A proline set in a loop, followed closely by a serine and a glycine, is the landmark of this site on a GntR C-terminal domain-containing protein from Alphaproteobacteria. Around it lie exposed backbone groups, hydrophobic side chains, a lysine and an arginine. A 77-residue minibinder meets this surface with its second and third helices.

Target sequence: MNPRNFCFEYRIGIEGEAAAAAARYRTETDIARLKKAMSDLEKLHQASQFSFEVDFEFHLSVARATHNNFFLSCLETMLPEIRSGMVLAIAPSGLSAEMKGMAIRQQHLAVFNAIERHDDAGARHAMRMHLSRCSQSTRHWDGAGTALELDEQPY

Starting binder: SVAERLKKAADDLEAASTLAELMNTAYNLGNVVDDTRIEIRDAKARGDEEAKRRLKKVLRRAIELWPESYDRIQAMN

Folding the sequences together gives this model.
């Protein structure tokens, strides 16, 4: 059983409902902003670069699309804790850099497609799944294979 | 090559002074660890012992450095 990560537990609840609200209330300007956030992240990854602000902008854009400032304010208050947890999400995972980027892109796209089509239940589910997978990925840093595959011990 | 990427990431870690620089370095070090593990598995599968030895040195160094980047980020964050 994995230890509780209370920051991800909180985010799953809040951002799941933010995605549902975004699906209900988004404008076309919100859709354009979400597309830009996904495109900017893709460009950053293709350049082998990382920026927390670019990486998290998709989540902030979902909160903005709710048109309820409490969702955005909640996330902004928690930014230091979210940033700290994201460091573990970029830790060694056992997947290639390309595979990790592809998985994030597919998960963001699932949230985006639900929001775009006004599917509030689908948006909630996709966001909750995305964050659950991000939380699970932090286990791979010292996974079962790391110590066994690092050293050829002299015998 | 992962060896060149390791060298650059190690230099970046030494030079890093901001949270953004540290996080970018941790990202690249983590990618070096993961991609080097994959190259080792490929070298093992084809029986290339020289490549495997070379790559294991890269991997060991990258894994030694990554926790330093993590600790500095958490201290600054």
């Amino acid at each position: 059983m994995n230890p509780r990560n209370f920051c991800f537990e909180y985010r799953i609840g809040i951002e799941g409902e933010a995605a549902a609200a975004a699906a209900r209330y988004r404008t076309e300007t919100d859709i354009a902003r979400l597309k830009k956030a996904m495109s900017d992240l893709e460009k950053l990854h293709q350049a082998s670069q990382f920026s927390f602000e670019v990486d998290f902008e998709f989540h902030l854009s979902v909160a903005r699309a709710t048109h309820n400032n409490f969702f955005l304010s909640c996330l902004e208050t928690m930014l230091p804790e979210i940033r700290s947890g994201m460091v573990l999400a970029i830790a060694p995972s056992g997947l290639s850099a390309e595979m990790k980027g592809m998985a994030i892109r597919q998960q963001h796209l699932a949230v985006f497609n639900a929001i775009e089509r006004h599917d509030d239940a689908g948006a909630r589910h996709a966001m909750r799944m995305h964050l659950s997978r991000c939380s699970q990925s932090t286990r791979h840093w010292d996974g079962a294979g790391t110590a066994l595959e690092l050293d050829e011990q002299p015998y | 090559s992962v060896a060149e990427r390791l060298k650059k990431a190690a230099d970046d870690l030494e030079a890093a002074s901001t949270l953004a620089e540290l996080m970018n370095t941790a990202y690249n070090l983590g990618n070096v660890v993961d991609d080097t593990r994959i190259e080792i598995r490929d070298a093992k599968a084809r029986g290339d012992e020289e490549a495997k030895r070379r790559l294991k040195k890269v991997l060991r160094r990258a894994i030694e450095l990554w926790p330093e980047s993590y600790d500095r980020i958490q201290a600054m964050n």

All structures and changes in binding described here are computed predictions, not experimental observations. Each mutant is made from and compared with the baseline, the best design so far.

## Met23 to Glu, Tyr27 to Trp

Mutating Met23 to Glu and Tyr27 to Trp, both in the binder's second helix, leaves predicted binding about the same. Glu23 gives up the methionine's contact with target Phe52 but forms a salt bridge with target Arg83. Trp27 lies against the target's Gln49, Phe50 and Ile90, as the tyrosine does. Gains and losses may cancel, and the starting design remains the baseline.

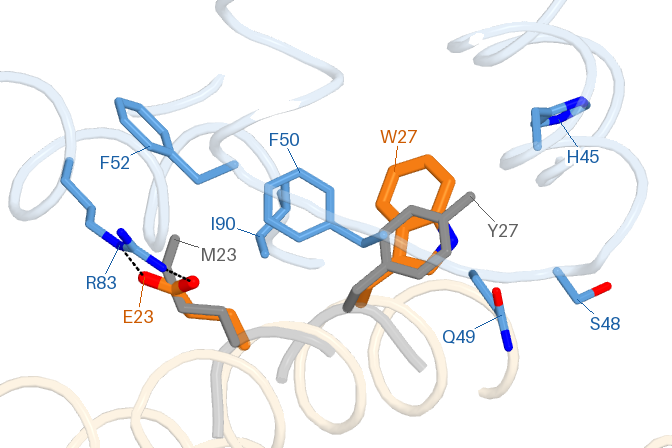
Tyr27 to Trp and Met23 to Glu, with old side chains in gray, new ones in orange and target residues, including Phe50, Phe52, Arg83 and Ile90, in blue. These views use one predicted model apiece and draw its polar contacts as dashes; the discussion ignores those that don't recur across predictions.

## Tyr27 to Trp, Gln74 to Met

With Tyr27 to Trp and Gln74 to Met, the mutant comes out roughly level in the prediction. Trp27 again keeps the tyrosine's partners. In the third helix, Met74 cannot reproduce the glutamine's hydrogen bonds to target Ser84, but binder Asn77 picks up a bond to that serine, perhaps compensating. Neither mutation is kept.

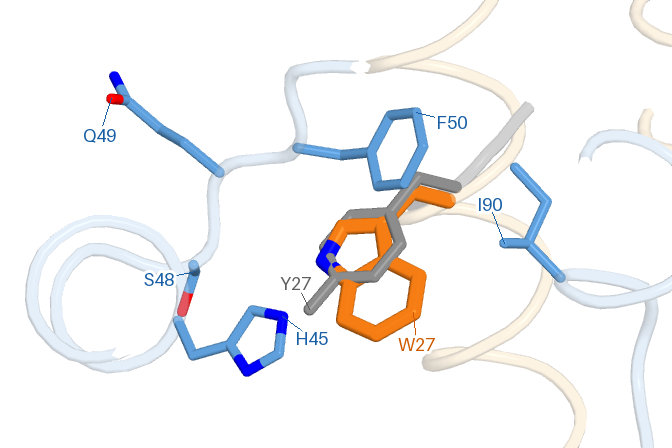
Tyr27 to Trp beside target Gln49, Phe50 and Ile90.

## Met23 to Glu, Asn28 to Gln

Combining Met23 to Glu with Asn28 to Gln is predicted to improve binding greatly. Glu23 again trades target Phe52 for a salt bridge with Arg83, despite the like charge of target Glu53 nearby. Asn28 only grazes target Ser48, whereas glutamine, longer by a methylene, hydrogen-bonds to its backbone. Both polar links plausibly contribute, and this mutant becomes the baseline.

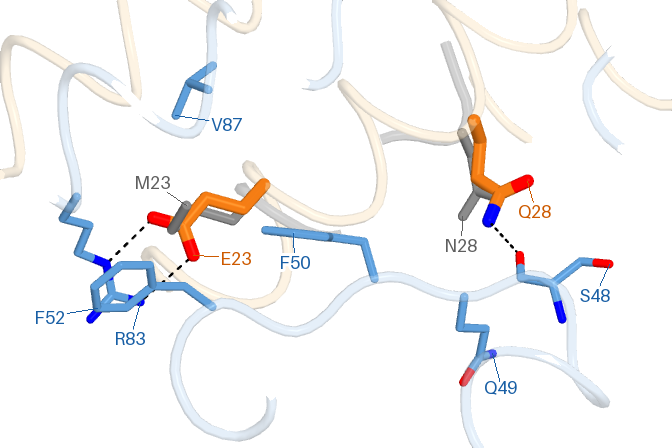
Met23 to Glu and Asn28 to Gln with target Ser48, Phe50, Phe52 and Arg83.

## Asn31 to Asp, Gln74 to Phe

The mutant bearing Asn31 to Asp and Gln74 to Phe underperforms badly in silico. Asp31 turns a hydrogen bond with target Lys100 into a salt bridge. Phe74 abandons the glutamine's hydrogen bonds to target Ser84 and rests against target Arg4. The cost could lie in those lost bonds or in placing another acid near the binder's Asp34 and Asp35. The baseline stands.

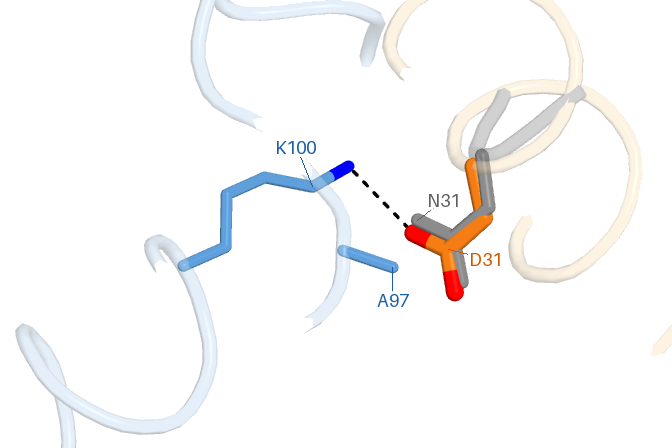
Asn31 to Asp next to target Ala97 and Lys100.

## Ala20 to Tyr, Glu23 to Arg

Ala20 to Tyr with Glu23 to Arg is predicted to destabilize the complex severely, and both are discarded. No reliable bound arrangement emerges, so only the old contacts offer clues. Ala20 sits just within reach of target Glu53 and Arg83, where a tyrosine may not fit, and Arg23 would confront Arg83 with a like charge.

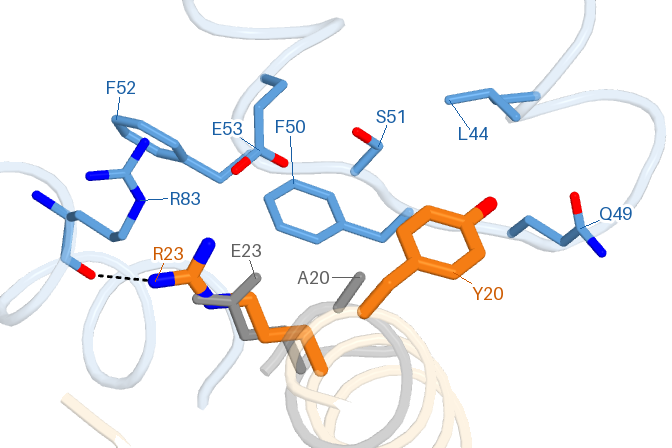
Glu23 to Arg and Ala20 to Tyr with target Phe50, Glu53 and Arg83.

## Glu23 to Asp, Asn77 to His

After mutation of Glu23 to Asp and Asn77 to His, the binder is predicted to bind more weakly. The shorter acid keeps the salt bridge to target Arg83 but no longer packs against it. At the binder's C-terminus, His77 retains a hydrogen bond to the backbone of target Pro80 and adds packing with Pro80 and Ser84. Reach may matter alongside charge at position 23, although the histidine could also be responsible. Neither is retained.

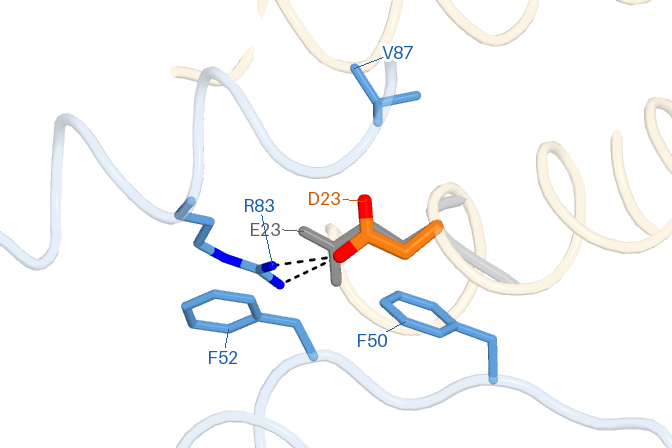
Glu23 to Asp near target Phe50 and Arg83.

## Glu23 to Met, Arg41 to Lys

Reverting Glu23 to Met while changing Arg41 to Lys is predicted to impair binding. Methionine recovers target Phe52 and forfeits the salt bridge to Arg83. Since neither side chain at binder position 41 engages the target consistently, the likeliest reading is that the ion pair is worth more here than the hydrophobic contact. The baseline is unchanged.

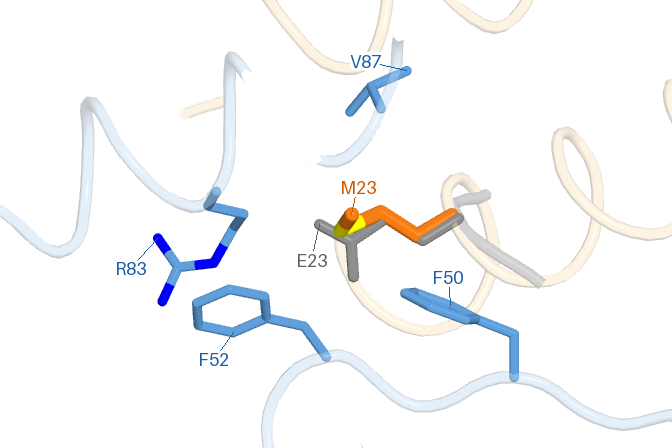
Glu23 to Met among target Phe50, Phe52, Arg83 and Val87.

## Asn31 to Val, Asp34 to Asn

Asn31 to Val and Asp34 to Asn together come out far behind in the prediction. In the baseline, Asp34 hydrogen-bonds to the target's Ser93 side chain and the backbone of Ser93 and Gly94, while pairing with Lys100. Neutral Asn34 loses this network and bonds to the backbone of target Leu95 instead. Val31 cannot hydrogen-bond to Lys100, so both mutations deprive the lysine of a partner, a probable source of the penalty. Both are dropped.

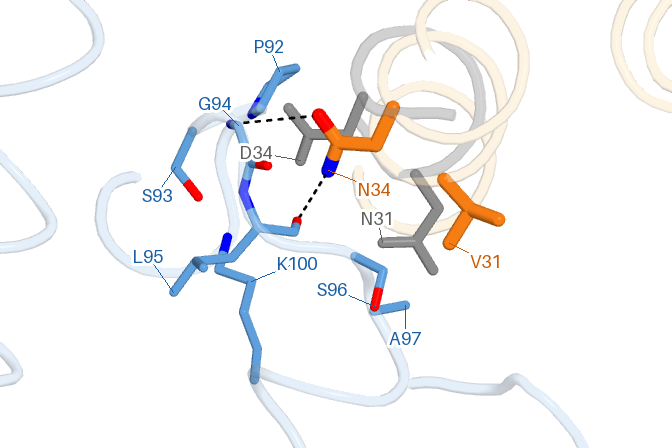
Asp34 to Asn and Asn31 to Val along target Pro92 to Ala97 and Lys100.

## Val33 to Asn, Trp66 to Ala

Much weaker binding is predicted for Val33 to Asn with Trp66 to Ala. The broad indole of Trp66 covers target Ala91, Pro92 and Trp141, and alanine holds none of them. Asn33 still touches Pro92 but presents a polar amide to a nonpolar ring. Poorer hydrophobic packing around the proline probably explains the result, and the mutant is set aside.

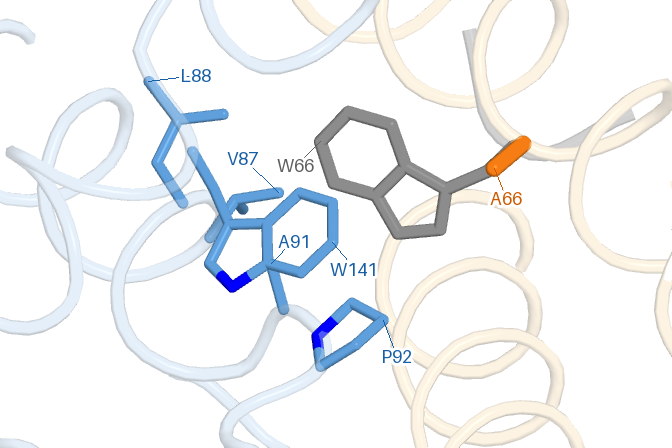
Trp66 to Ala opposite target Ala91, Pro92 and Trp141.

## Gln74 to Pro, Asn77 to Glu

The pairing of Gln74 to Pro and Asn77 to Glu underperforms in silico. Hydrogen bonds to target Ser84 and the Pro80 backbone disappear, and binder Tyr70 loses contact with target Leu88. Proline, lacking a backbone amide hydrogen, may also fray the end of the third helix. Neither mutation goes forward.

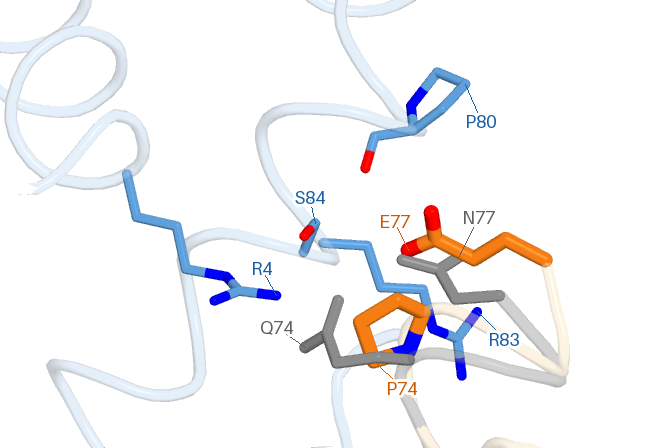
Gln74 to Pro and Asn77 to Glu with target Arg4, Pro80, Arg83 and Ser84.

## Gly30 to Val, Ile38 to Tyr

Changing Gly30 to Val and Ile38 to Tyr is predicted to impair binding sharply. Where glycine only brushes target Pro92, valine presses against Ile90, Ala91 and Pro92. Tyr38 keeps target Ser96, adds Leu95 and Met99, and bonds to the Gly94 backbone. These added contacts do not explain the loss, though binder Asp34 stops packing against target Ser93, a possible sign of crowding at the loop. The baseline holds.

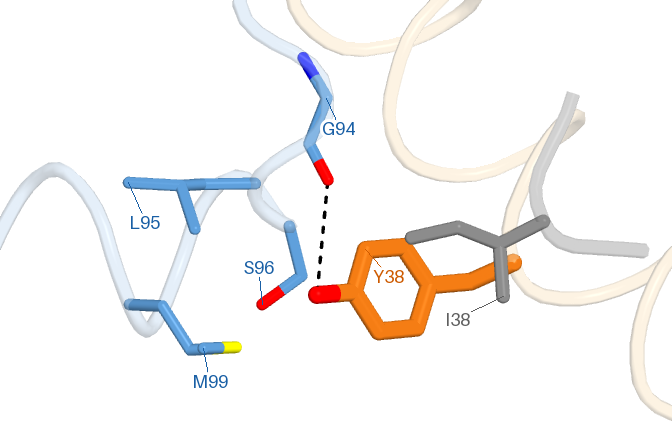
Ile38 to Tyr beside target Gly94, Leu95, Ser96 and Met99.

## Ala20 to Val, Tyr27 to Arg

The Ala20 to Val, Tyr27 to Arg mutant falls far behind in the prediction and is not kept. Its placement on the target is too uncertain to assign contacts. Arginine removes the aromatic ring that meets target Gln49, Phe50 and Ile90, while branched valine suits a helix less well than alanine. Either could be at fault.

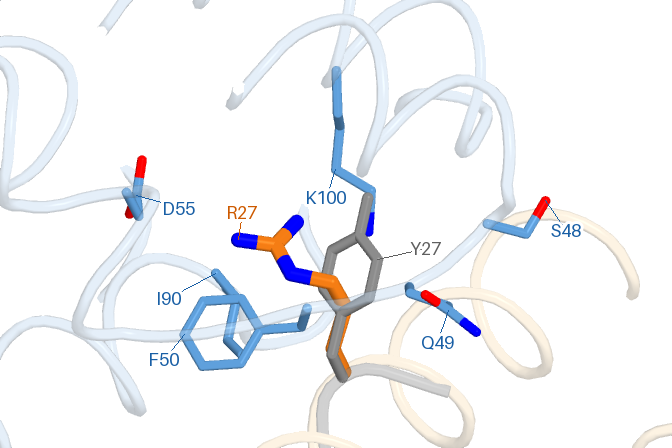
Tyr27 to Arg with target Gln49, Phe50, Ile90 and Lys100.

## Leu19 to Met, Ile73 to Val

Leu19 to Met plus Ile73 to Val is predicted to destabilize the complex. Position 19 still rests on target Arg83 and position 73 on target Val87, so the contacts offer no clear explanation. A more flexible methionine or a smaller valine may simply fit less snugly. Leucine and isoleucine stay.

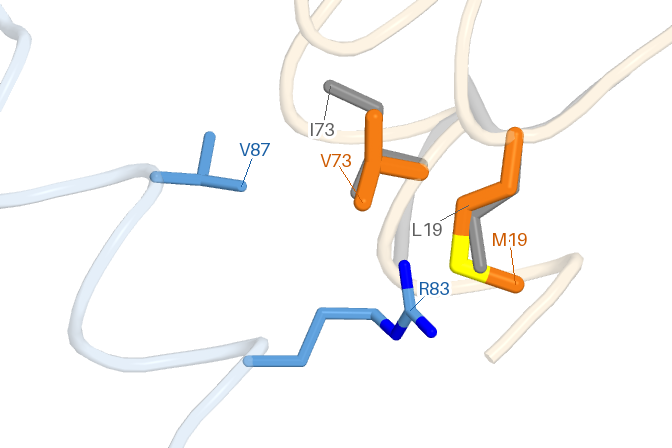
Leu19 to Met and Ile73 to Val with target Arg83 and Val87.

## Leu19 to Phe, Glu23 to Tyr

With Leu19 to Phe and Glu23 to Tyr, the binder is predicted to bind far more weakly. Phe19 remains against target Arg83. Tyr23 spreads over the target's Phe50, Phe52, Met86, Val87 and Ile90 and bonds to the Val87 backbone, but the salt bridge is gone. Wider packing apparently cannot replace a countercharge for the arginine, though bulk at position 19 may add to the cost. The mutant is discarded.

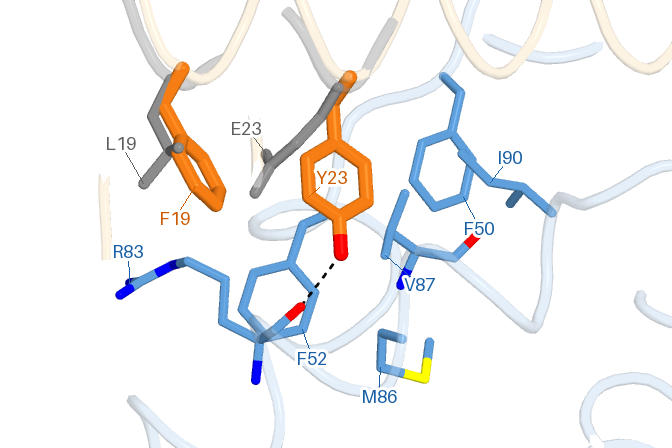
Glu23 to Tyr and Leu19 to Phe among target Phe50, Phe52, Arg83, Met86, Val87 and Ile90.

## Asp34 to Leu, Ile63 to Trp

Asp34 to Leu, made alongside Ile63 to Trp, is predicted to destabilize the complex strongly. Leucine lies along the same target loop but offers no hydrogen bonds to Ser93 or Gly94 and no charge for Lys100. Binder Asn31 also loses its bond to that lysine. Trp63 makes firmer contact with target Trp141 than isoleucine does, seemingly too little to offset the lost polar network. Neither is adopted.

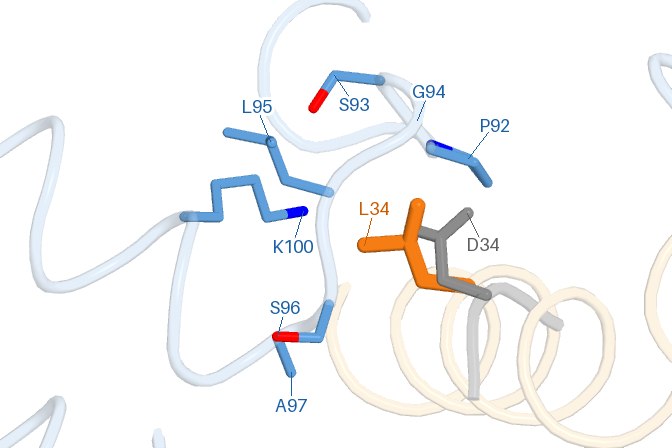
Asp34 to Leu beside target Pro92, Ser93, Gly94 and Lys100.

## Ala26 to His, Gly30 to Ser

The mutant with Ala26 to His and Gly30 to Ser outperforms the baseline in silico and replaces it. Ala26 has no lasting target contact, whereas histidine packs against target Ile90 and hydrogen-bonds to its backbone. Ser30 meets the target's Ile90, Ala91 and Pro92, like the earlier valine but with less bulk.

The binder also shifts: its Glu23 and Tyr70 gain target Val87 and Trp141 respectively, while Glu23 loses packing with Arg83 and Gln74 a hydrogen bond to Ser84. The benefit may come from this reseating as well as from the new side chains.

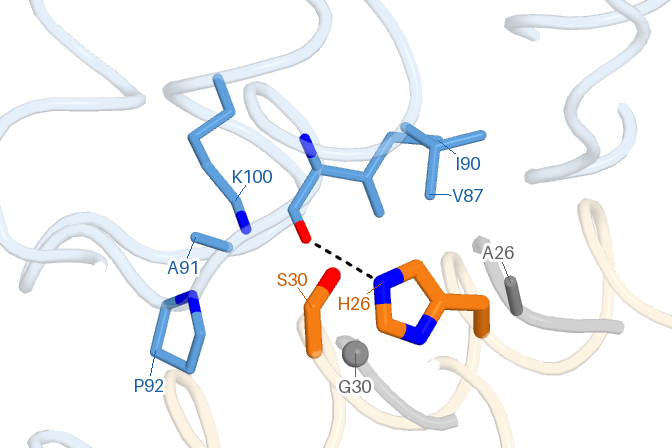
Gly30 to Ser and Ala26 to His facing target Ile90, Ala91 and Pro92.

## Tyr27 to Trp, Pro67 to Lys

Tighter binding is predicted for Tyr27 to Trp with Pro67 to Lys, and both enter the baseline. Trp27 keeps the tyrosine's contacts, now also reaching target Lys100 and Ile104 and hydrogen-bonding to the Ser48 backbone. Binder Ser30 gains a bond to Lys100, although binder Lys56 loses a salt bridge to target Glu152.

The earlier Trp27 mutants lack these extra tryptophan contacts and show no predicted gain, so the indole's value may depend on the shifted pose. Lys67 hardly meets the target, but removing a proline from the third helix could also help.

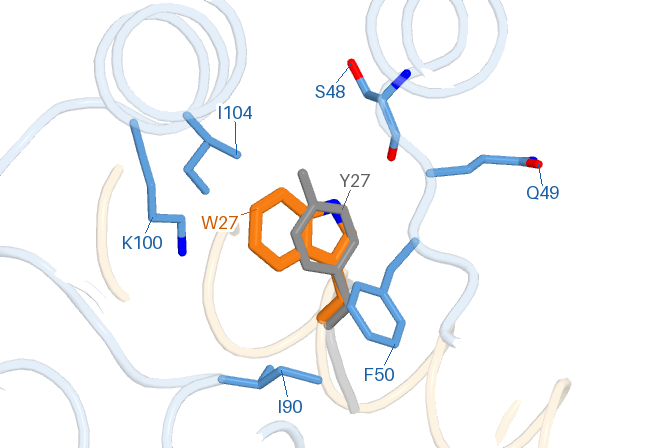
Tyr27 to Trp among target Ser48, Phe50, Ile90, Lys100 and Ile104.

## Arg37 to Ile, Tyr70 to Phe

Mutating Arg37 to Ile and Tyr70 to Phe is predicted to impair binding substantially. The long arginine lies against Leu150, Gln153 and Tyr155 near the target's C-terminus, contacts that isoleucine fails to maintain. Phe70 keeps target Val87 and Leu88 but loses Trp141. Binder Trp27 also loses its Ser48 hydrogen bond and its contacts with Lys100 and Ile104, suggesting that the disturbance spreads across the interface. Both mutations are dropped.

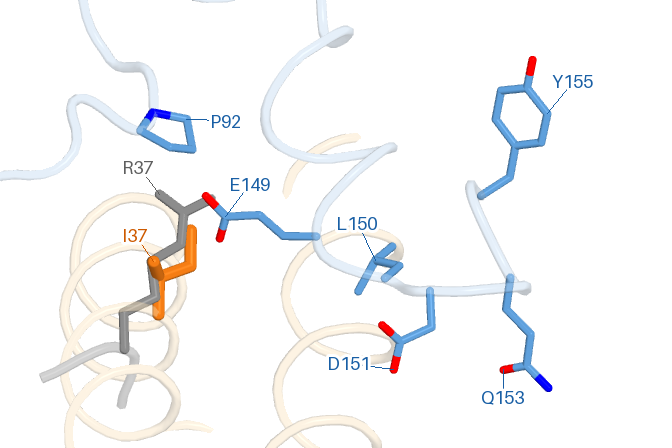
Arg37 to Ile with target Leu150, Gln153 and Tyr155.

## The resulting design

The best design overall carries Met23 to Glu, Ala26 to His, Tyr27 to Trp, Asn28 to Gln, Gly30 to Ser and Pro67 to Lys. It is predicted to bind far more tightly than the starting binder, and its interface is modelled with confidence.

Final binder: SVAERLKKAADDLEAASTLAELENTHWQLSNVVDDTRIEIRDAKARGDEEAKRRLKKVLRRAIELWKESYDRIQAMN

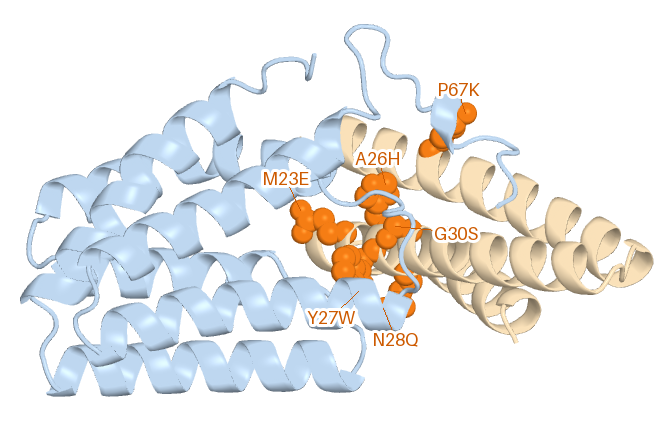
The final complex, with the target in pale blue, the binder in pale orange and side chains that differ from the start as orange spheres.

Because the mutations come in pairs, preferences at single positions are inferences. The predictions most consistently favor two acids on the binder: Asp34, which engages the target's Ser93, Gly94 and Lys100, and Glu23, which pairs with target Arg83. They also favor side chains that reach exposed target backbone, as His26 does at Ile90 and Trp27 and Gln28 do at Ser48. Small, polar Ser30 and Asn31 supply further hydrogen bonds to target Lys100.

For packing, the predictions favor aromatic rings on the binder: Trp27 against target Phe50 and Ile90, Trp66 over Pro92 and Trp141, and Tyr70 on Val87, Leu88 and Trp141. The binder's aliphatic Leu19, Val33 and Ile73 support them, and its long Arg37 reaches the target's tail. Designs fare worse in silico when they remove either acid, enlarge Ala20, strip the ring from position 27 or 66, or put bulky residues at both 30 and 38. Additional contact appears to help only while the polar partners of the target's loop, lysine and arginine stay in place.